The target is a bacterial DUF4258 domain-containing protein.

Target sequence: MLGSRGDNKPEVIEMVISKPAHTEMQSDGRVRKWAEIREEGKYLRVILLSDGETVHNAFFDRDFKKEV

Starting minibinder sequence: SKSERELYLELVDRMVRRIERGYRRGEISREVALELLDIMSDMRIALGLAKYYDLNLRQIFEVYARDVAKVNPEYGRIFRELYREVVEGQ

Structure prediction before any mutation:
Amino acid sequence: MLGSRGDNKPEVIEMVISKPAHTEMQSDGRVRKWAEIREEGKYLRVILLSDGETVHNAFFDRDFKKEV
Amino acid sequence: SKSERELYLELVDRMVRRIERGYRRGEISREVALELLDIMSDMRIALGLAKYYDLNLRQIFEVYARDVAKVNPEYGRIFRELYREVVEGQ
């Protein structure tokens, strides 16, 4: 399904997990990963449980700045 | 009855209509309205992903409510009022 719903497919989350621009470990063991979605500088943050595989949350992080 | 995700989508729809009304009434500039609508677009996409994953919808709301407030604090307050009405049933 591509039409107006293209960005809400599960493949988007899998792309962020496999090719993150940035990864951080939280103090509680959860893992945060970001990747750019679309060419407009929109970065999706994916939050994984401590196993590094189970998705806990995902949303666009409008404050994220790609490191130089 | 509506699912939890459908309540959050209703919240987004109401906020979009409120932003558009605020623009028509001169409460906010075109640039502010477009930025607020862009935030609502991002939230709608995140809610779409919730079809496939058991996401924390309250956290998604809190993230975007903060983004709204950064653009326009009064509209941040309005968005939280709509949240209470639509999601919490107040």

All structures and binding outcomes here are computed predictions, not laboratory measurements.

Trial 1. If we change binder isoleucine 39 to glutamate, does the binder hold onto the target any differently?

Result: Not really; the predicted hold is about the same, and the starting design remains the running best. In the binder's second helix, Glu39 rests against target Arg62 as isoleucine does, and adds a salt bridge. Binder Glu35 loses its own bridge to that arginine, so one charge pair may simply replace another.

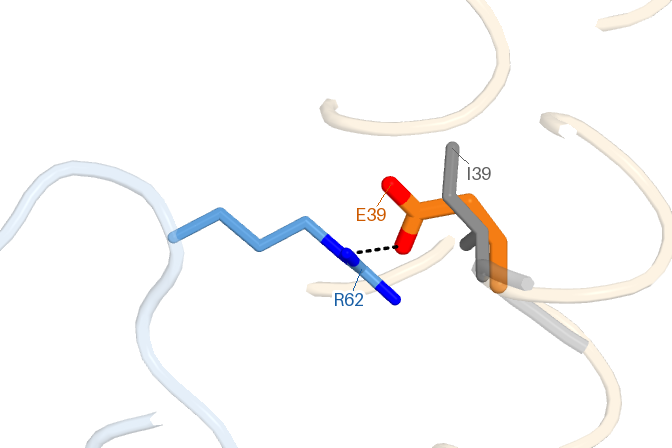
Binder isoleucine 39 to glutamate beside target Arg62, with the old side chain gray, the new one orange and target residues blue. Here and below, any dashes link polar atoms that lie close in one sampled model; the discussion ignores those that don't recur across predictions.

Trial 2. Could you check whether binder aspartate 42 to valine gives the target a stronger partner than the running best?

Result: No, a far weaker one is predicted. This second-helix position still touches target Lys42 and Phe60, but uncharged valine gives up the salt bridges to target Lys42 and Arg62. Losing them with little in return probably explains the drop.

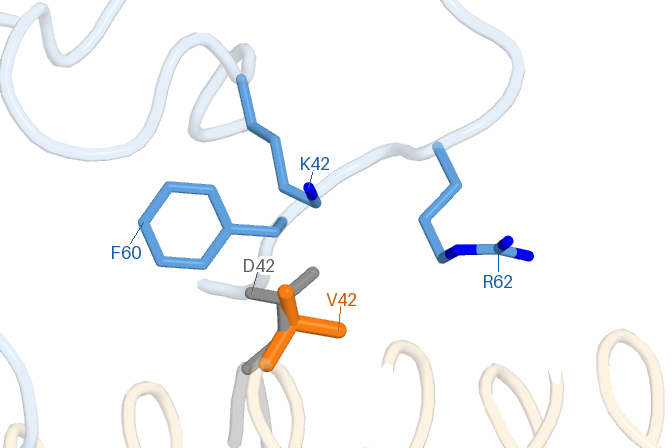
Binder aspartate 42 to valine, with target Lys42, Phe60 and Arg62.

Trial 3. With leucine 55 changed to isoleucine, is the binder expected to keep, gain or lose binding?

Result: It is expected to lose binding. Both side chains lie against target Asn57 from the loop between the binder's second and third helices, so the contacts do not explain the loss.

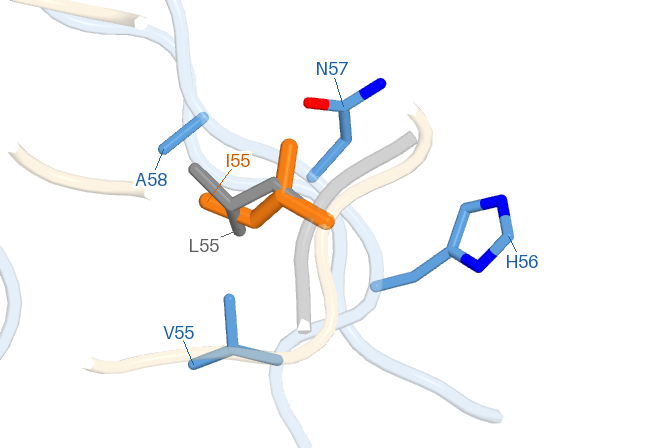
Binder leucine 55 to isoleucine, with target Val55 through Ala58.

Trial 4. If we mutate binder glutamine 59 to aspartate, does the grip on the target change?

Result: Not really; the modelled grip is much as before. From the third helix, glutamine hydrogen-bonds to target Asn57 and leans on target Phe59, whereas the shorter aspartate only grazes that asparagine. Those contacts appear dispensable.

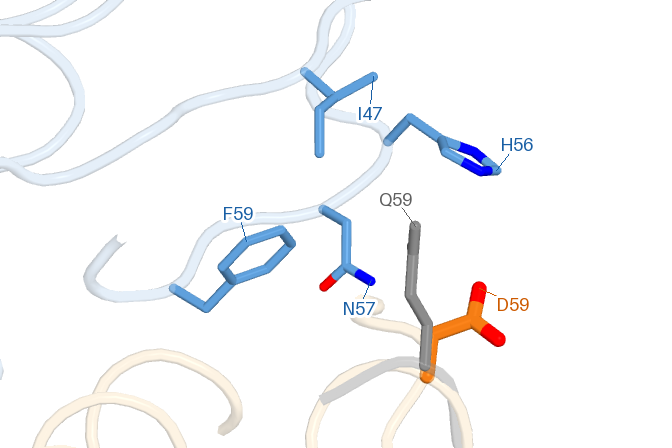
Binder glutamine 59 to aspartate, near target Asn57 and Phe59.

Trial 5. Do binder tyrosine 53 to serine and leucine 55 to tryptophan together give the target a stronger partner?

Result: No, a weaker one is predicted. In the binder's loop, Tyr53 covers target Pro10, Ile13 and Val55, while serine scarcely reaches the valine. Binder Trp55 spreads beyond target Asn57 to the whole stretch from Val55 to Ala58. That wider contact does not rescue the pair, and either mutation could be responsible.

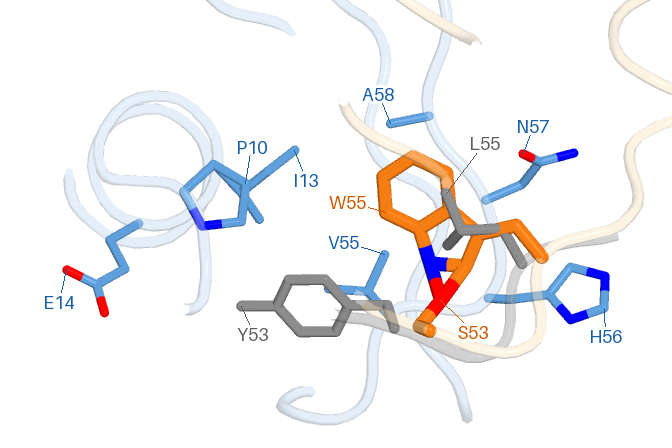
Binder tyrosine 53 to serine and leucine 55 to tryptophan, with target Pro10, Ile13 and Val55 through Ala58.

Trial 6. Should we expect binder leucine 49 to proline and leucine 55 to proline to keep, gain or lose binding?

Result: A large loss is expected. In the running best, binder Leu49 nestles among target Asn8, Lys9, Ile13 and Leu44, and binder Leu55 meets target Asn57. The variant cannot be placed reliably on the target. Proline lacks a backbone amide hydrogen and may disrupt the second helix or constrain the loop.

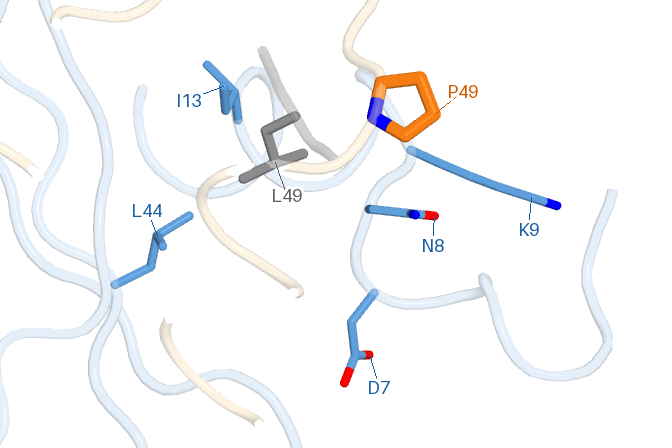
Binder leucine 49 to proline, laid onto the earlier design's pose, with target Asn8, Lys9, Ile13 and Leu44.

Trial 7. If we shorten binder isoleucine 60 to valine, does the binder hold on any differently?

Result: Not really; the computed hold is similar. Isoleucine in the third helix presses on target Phe59, while valine only brushes target Asn57, Ala58 and Phe59. A little less bulk seems tolerable here.

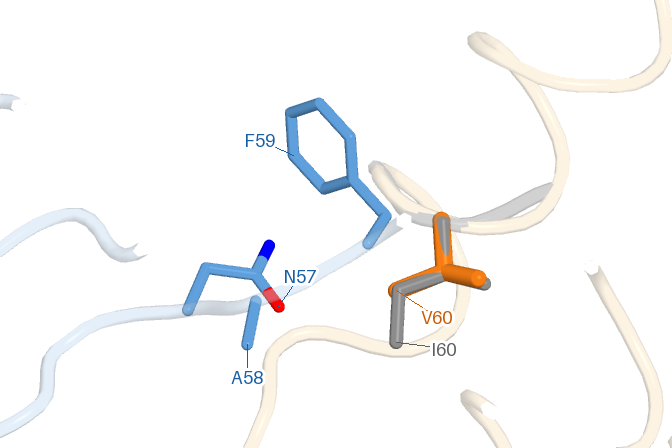
Binder isoleucine 60 to valine, with target Asn57, Ala58 and Phe59.

Trial 8. Can you tell whether binder valine 63 to methionine makes a stronger partner than the running best?

Result: It makes a weaker one, by prediction. Both residues contact target Phe59 from the third helix, leaving no clear explanation in the contacts. Compact valine may simply fit this spot better than a longer side chain.

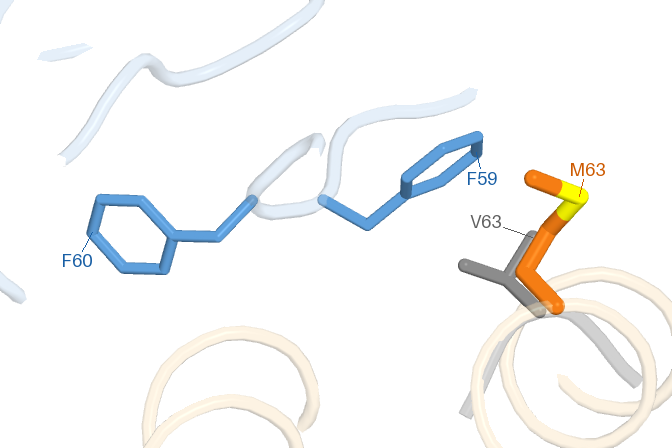
Binder valine 63 to methionine, with target Phe59 and Phe60.

Trial 9. Is binding likely to be kept, gained or lost with binder aspartate 38 to threonine and tyrosine 53 to threonine?

Result: Predicted binding falls sharply, and no dependable arrangement of the complex emerges. Threonine cannot reproduce the salt bridges from Asp38, in the binder's second helix, to target Lys42 and Arg62. It also offers less surface than binder Tyr53 for target Pro10, Ile13 and Val55. The two effects are not separated here.

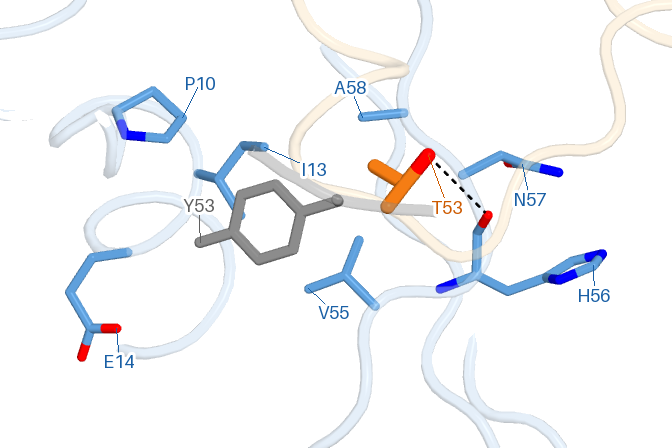
Binder tyrosine 53 to threonine, near target Pro10, Ile13 and Val55.

Trial 10. If we switch binder leucine 55 to glutamate, is the hold on the target any different?

Result: Yes, the binder is predicted to lose hold. Glutamate gives up leucine's contact with target Asn57 and finds no lasting replacement. Binder Asn56 also loses its backbone hydrogen bond to that residue, and binder Tyr53 leaves target Pro10 for His56 through Ala58. Leucine may help seat the whole loop.

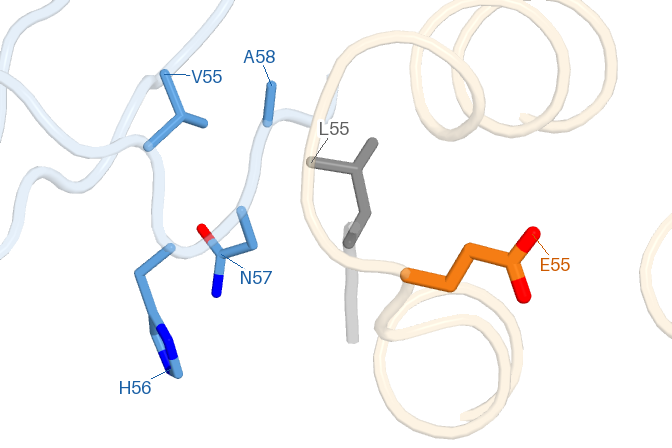
Binder leucine 55 to glutamate, with target Val55 through Ala58.

Trial 11. Would binder aspartate 42 to leucine, with glutamine 59 to phenylalanine, give the target a stronger partner?

Result: No, a roughly equivalent one is predicted. Binder Leu42 forms no salt bridges but touches target Lys42, Phe60 and Arg62, the last of which valine misses in trial 2. Binder Phe59 rests on the target's own Phe59 without hydrogen-bonding to target Asn57. Nonpolar packing from either mutation may offset the lost polar contacts.

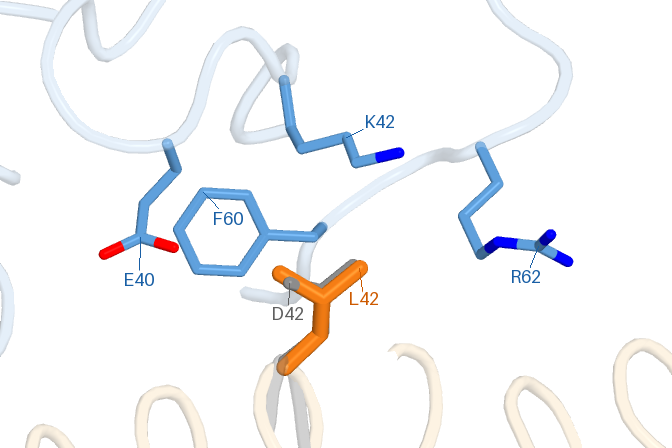
Binder aspartate 42 to leucine, with target Glu40, Lys42, Phe60 and Arg62.

Trial 12. Would you expect binder tyrosine 52 to valine to keep, gain or lose binding?

Result: It is expected to keep it. At the end of the second helix, both residues touch target Pro10, suggesting that this contact does not require an aromatic ring.

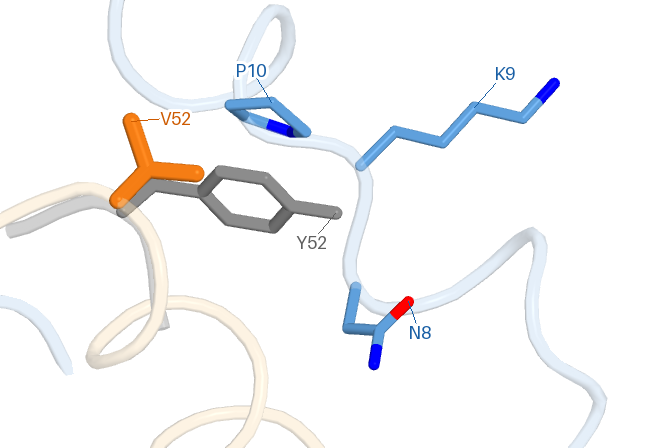
Binder tyrosine 52 to valine, with target Asn8, Lys9 and Pro10.

Trial 13. If we change binder tyrosine 53 to valine, does the binder grip differently?

Result: Not really; the predicted grip is about the same. Valine retains target Val55 but lets go of target Pro10 and Ile13. A modest nonpolar contact may suffice here, which casts suspicion on the accompanying mutations in trials 5 and 9, although serine and threonine are more polar than valine.

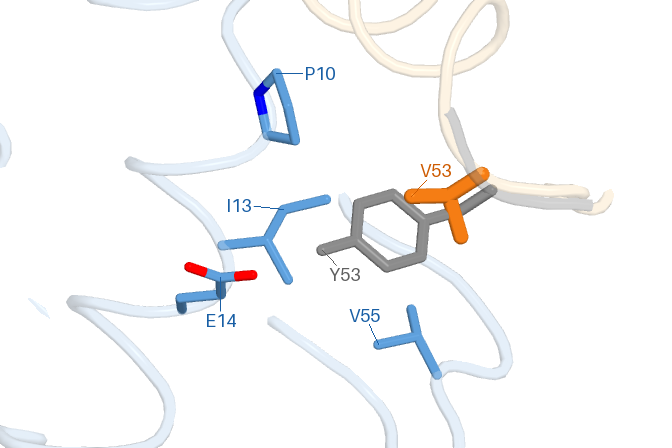
Binder tyrosine 53 to valine, with target Pro10, Ile13, Glu14 and Val55.

Trial 14. Could you check whether binder asparagine 56 to aspartate gives the target a stronger partner?

Result: Yes, a stronger partner is predicted, and it becomes the running best, carrying Asp56 forward. This loop position keeps the same backbone hydrogen bond to target Asn57, so its contacts do not account for the gain. The added negative charge might contribute indirectly.

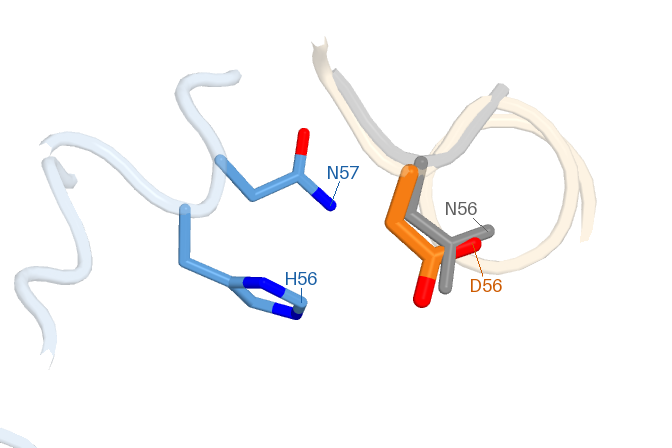
Binder asparagine 56 to aspartate, with target His56 and Asn57.

Trial 15. With alanine 46 changed to isoleucine and leucine 55 to aspartate, is the binder expected to keep, gain or lose binding?

Result: It is expected to lose a great deal, and its position on the target becomes uncertain. Small Ala46 in the binder's second helix sits against target Phe59, where isoleucine may be too bulky. Replacing binder Leu55 beside target Asn57 is already unfavorable in other trials, so crowding need not be the cause.

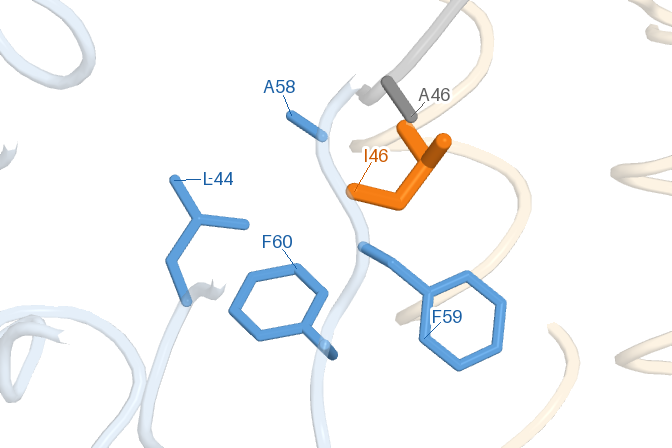
Binder alanine 46 to isoleucine, with target Leu44, Ala58, Phe59 and Phe60.

Trial 16. If we combine binder aspartate 42 to glutamine with leucine 55 to histidine, does the hold change?

Result: Yes, the modelled hold is far weaker. In the running best, binder Asp42 forms salt bridges with target Arg38, Lys42 and Arg62. Glutamine still nestles there, but offers a hydrogen bond to target Arg62 in place of charge pairing. Binder His55 loses leucine's steady contact with target Asn57. Both changes plausibly contribute.

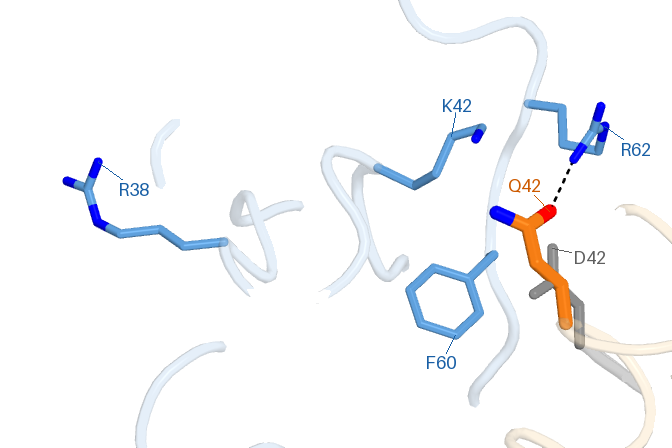
Binder aspartate 42 to glutamine, with target Arg38, Lys42, Phe60 and Arg62.

Trial 17. Do binder leucine 49 to phenylalanine and glutamine 59 to glutamate make a stronger partner than the running best?

Result: Yes, a stronger one is predicted, and both mutations join Asp56 in the running best. Binder Phe49 keeps leucine's contacts with target Asn8, Lys9, Val12, Ile13 and Leu44, and also reaches target Asp7. Binder Glu59 preserves glutamine's contacts with target Asn57 and Phe59. The ring may fill its partly hydrophobic site better, but neither mutation is tested alone.

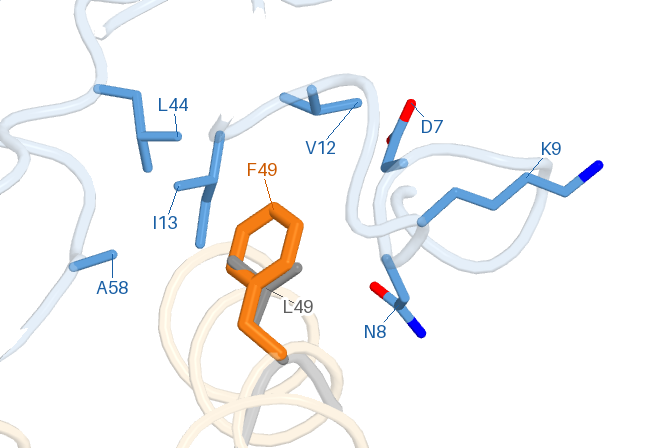
Binder leucine 49 to phenylalanine, among target Asp7, Asn8, Val12, Ile13 and Leu44.

Trial 18. Should binder leucine 34 to glutamate and isoleucine 45 to lysine keep, gain or lose binding?

Result: A gain is expected, and both second-helix mutations enter the running best. Binder Ile45 touches target Asp7 and Phe60. Lysine keeps the phenylalanine contact, adding a salt bridge to target Glu40 and a backbone hydrogen bond with target Asn8. Its long hydrocarbon stem and charged tip seem suited to this mixed surface. Binder position 34 makes no lasting target contact before or after, though it may help indirectly, so the credit belongs to the pair.

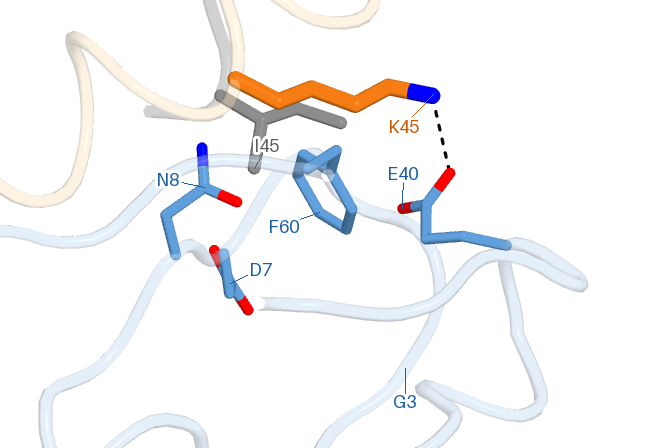
Binder isoleucine 45 to lysine, near target Asp7, Asn8, Glu40 and Phe60.

Trial 19. If we change binder leucine 55 to asparagine and valine 63 to tryptophan, does the binder hold on any differently?

Result: Yes, it is predicted to lose hold. Binder Asn55 adds a hydrogen bond to target Asn57. Binder Trp63 keeps target Phe59, reaches target Arg45 and Asp61, and hydrogen-bonds to the backbone of target Phe60. These added contacts do not explain the loss, but it agrees with earlier replacements at both positions.

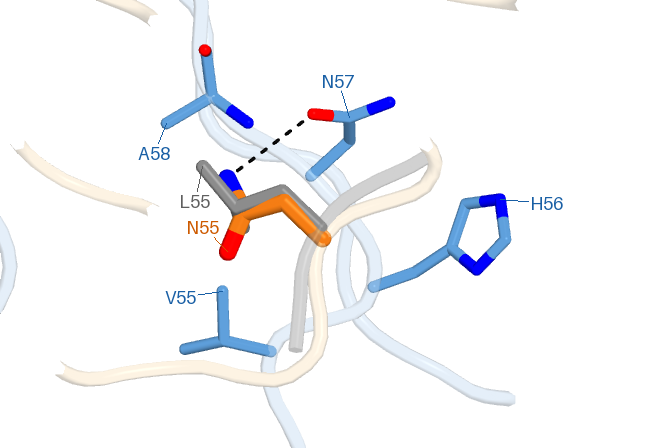
Binder leucine 55 to asparagine, with target Val55 through Ala58.

The overall best is the design from trial 18, predicted to bind far better than the start. It carries leucine 34 to glutamate, isoleucine 45 to lysine, leucine 49 to phenylalanine, asparagine 56 to aspartate and glutamine 59 to glutamate.

Final sequence: SKSERELYLELVDRMVRRIERGYRRGEISREVAEELLDIMSDMRKALGFAKYYDLDLREIFEVYARDVAKVNPEYGRIFRELYREVVEGQ

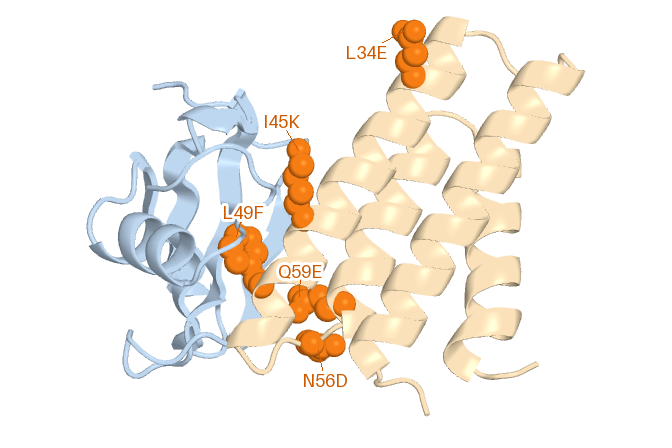
The final complex, with the target pale blue, the binder pale orange and side chains that differ from the start as orange spheres.

What does this target want from a binder? Along the binder's second helix, the predictions favor acidic residues at 35, 38 and 42 facing the basic patch of target Lys42 and Arg62. They also favor binder Lys45 beside target Glu40, and binder Phe49 against target Val12, Ile13 and Leu44, each supported only alongside its companion mutation. In the binder's loop, they favor Leu55 and Asp56 at target Asn57. Binder Ala46, Val63 and Tyr64 supply nonpolar surface around target Phe59, while binder positions 52, 53, 59 and 60 each tolerate a smaller residue.

The predictions argue most consistently against replacing binder Leu55, since every variant that does so fares worse. They also discourage enlarging binder Val63, removing the binder's acids at 38 or 42 without compensation and, on evidence from paired mutations only, placing proline at 49 or extra bulk at 46.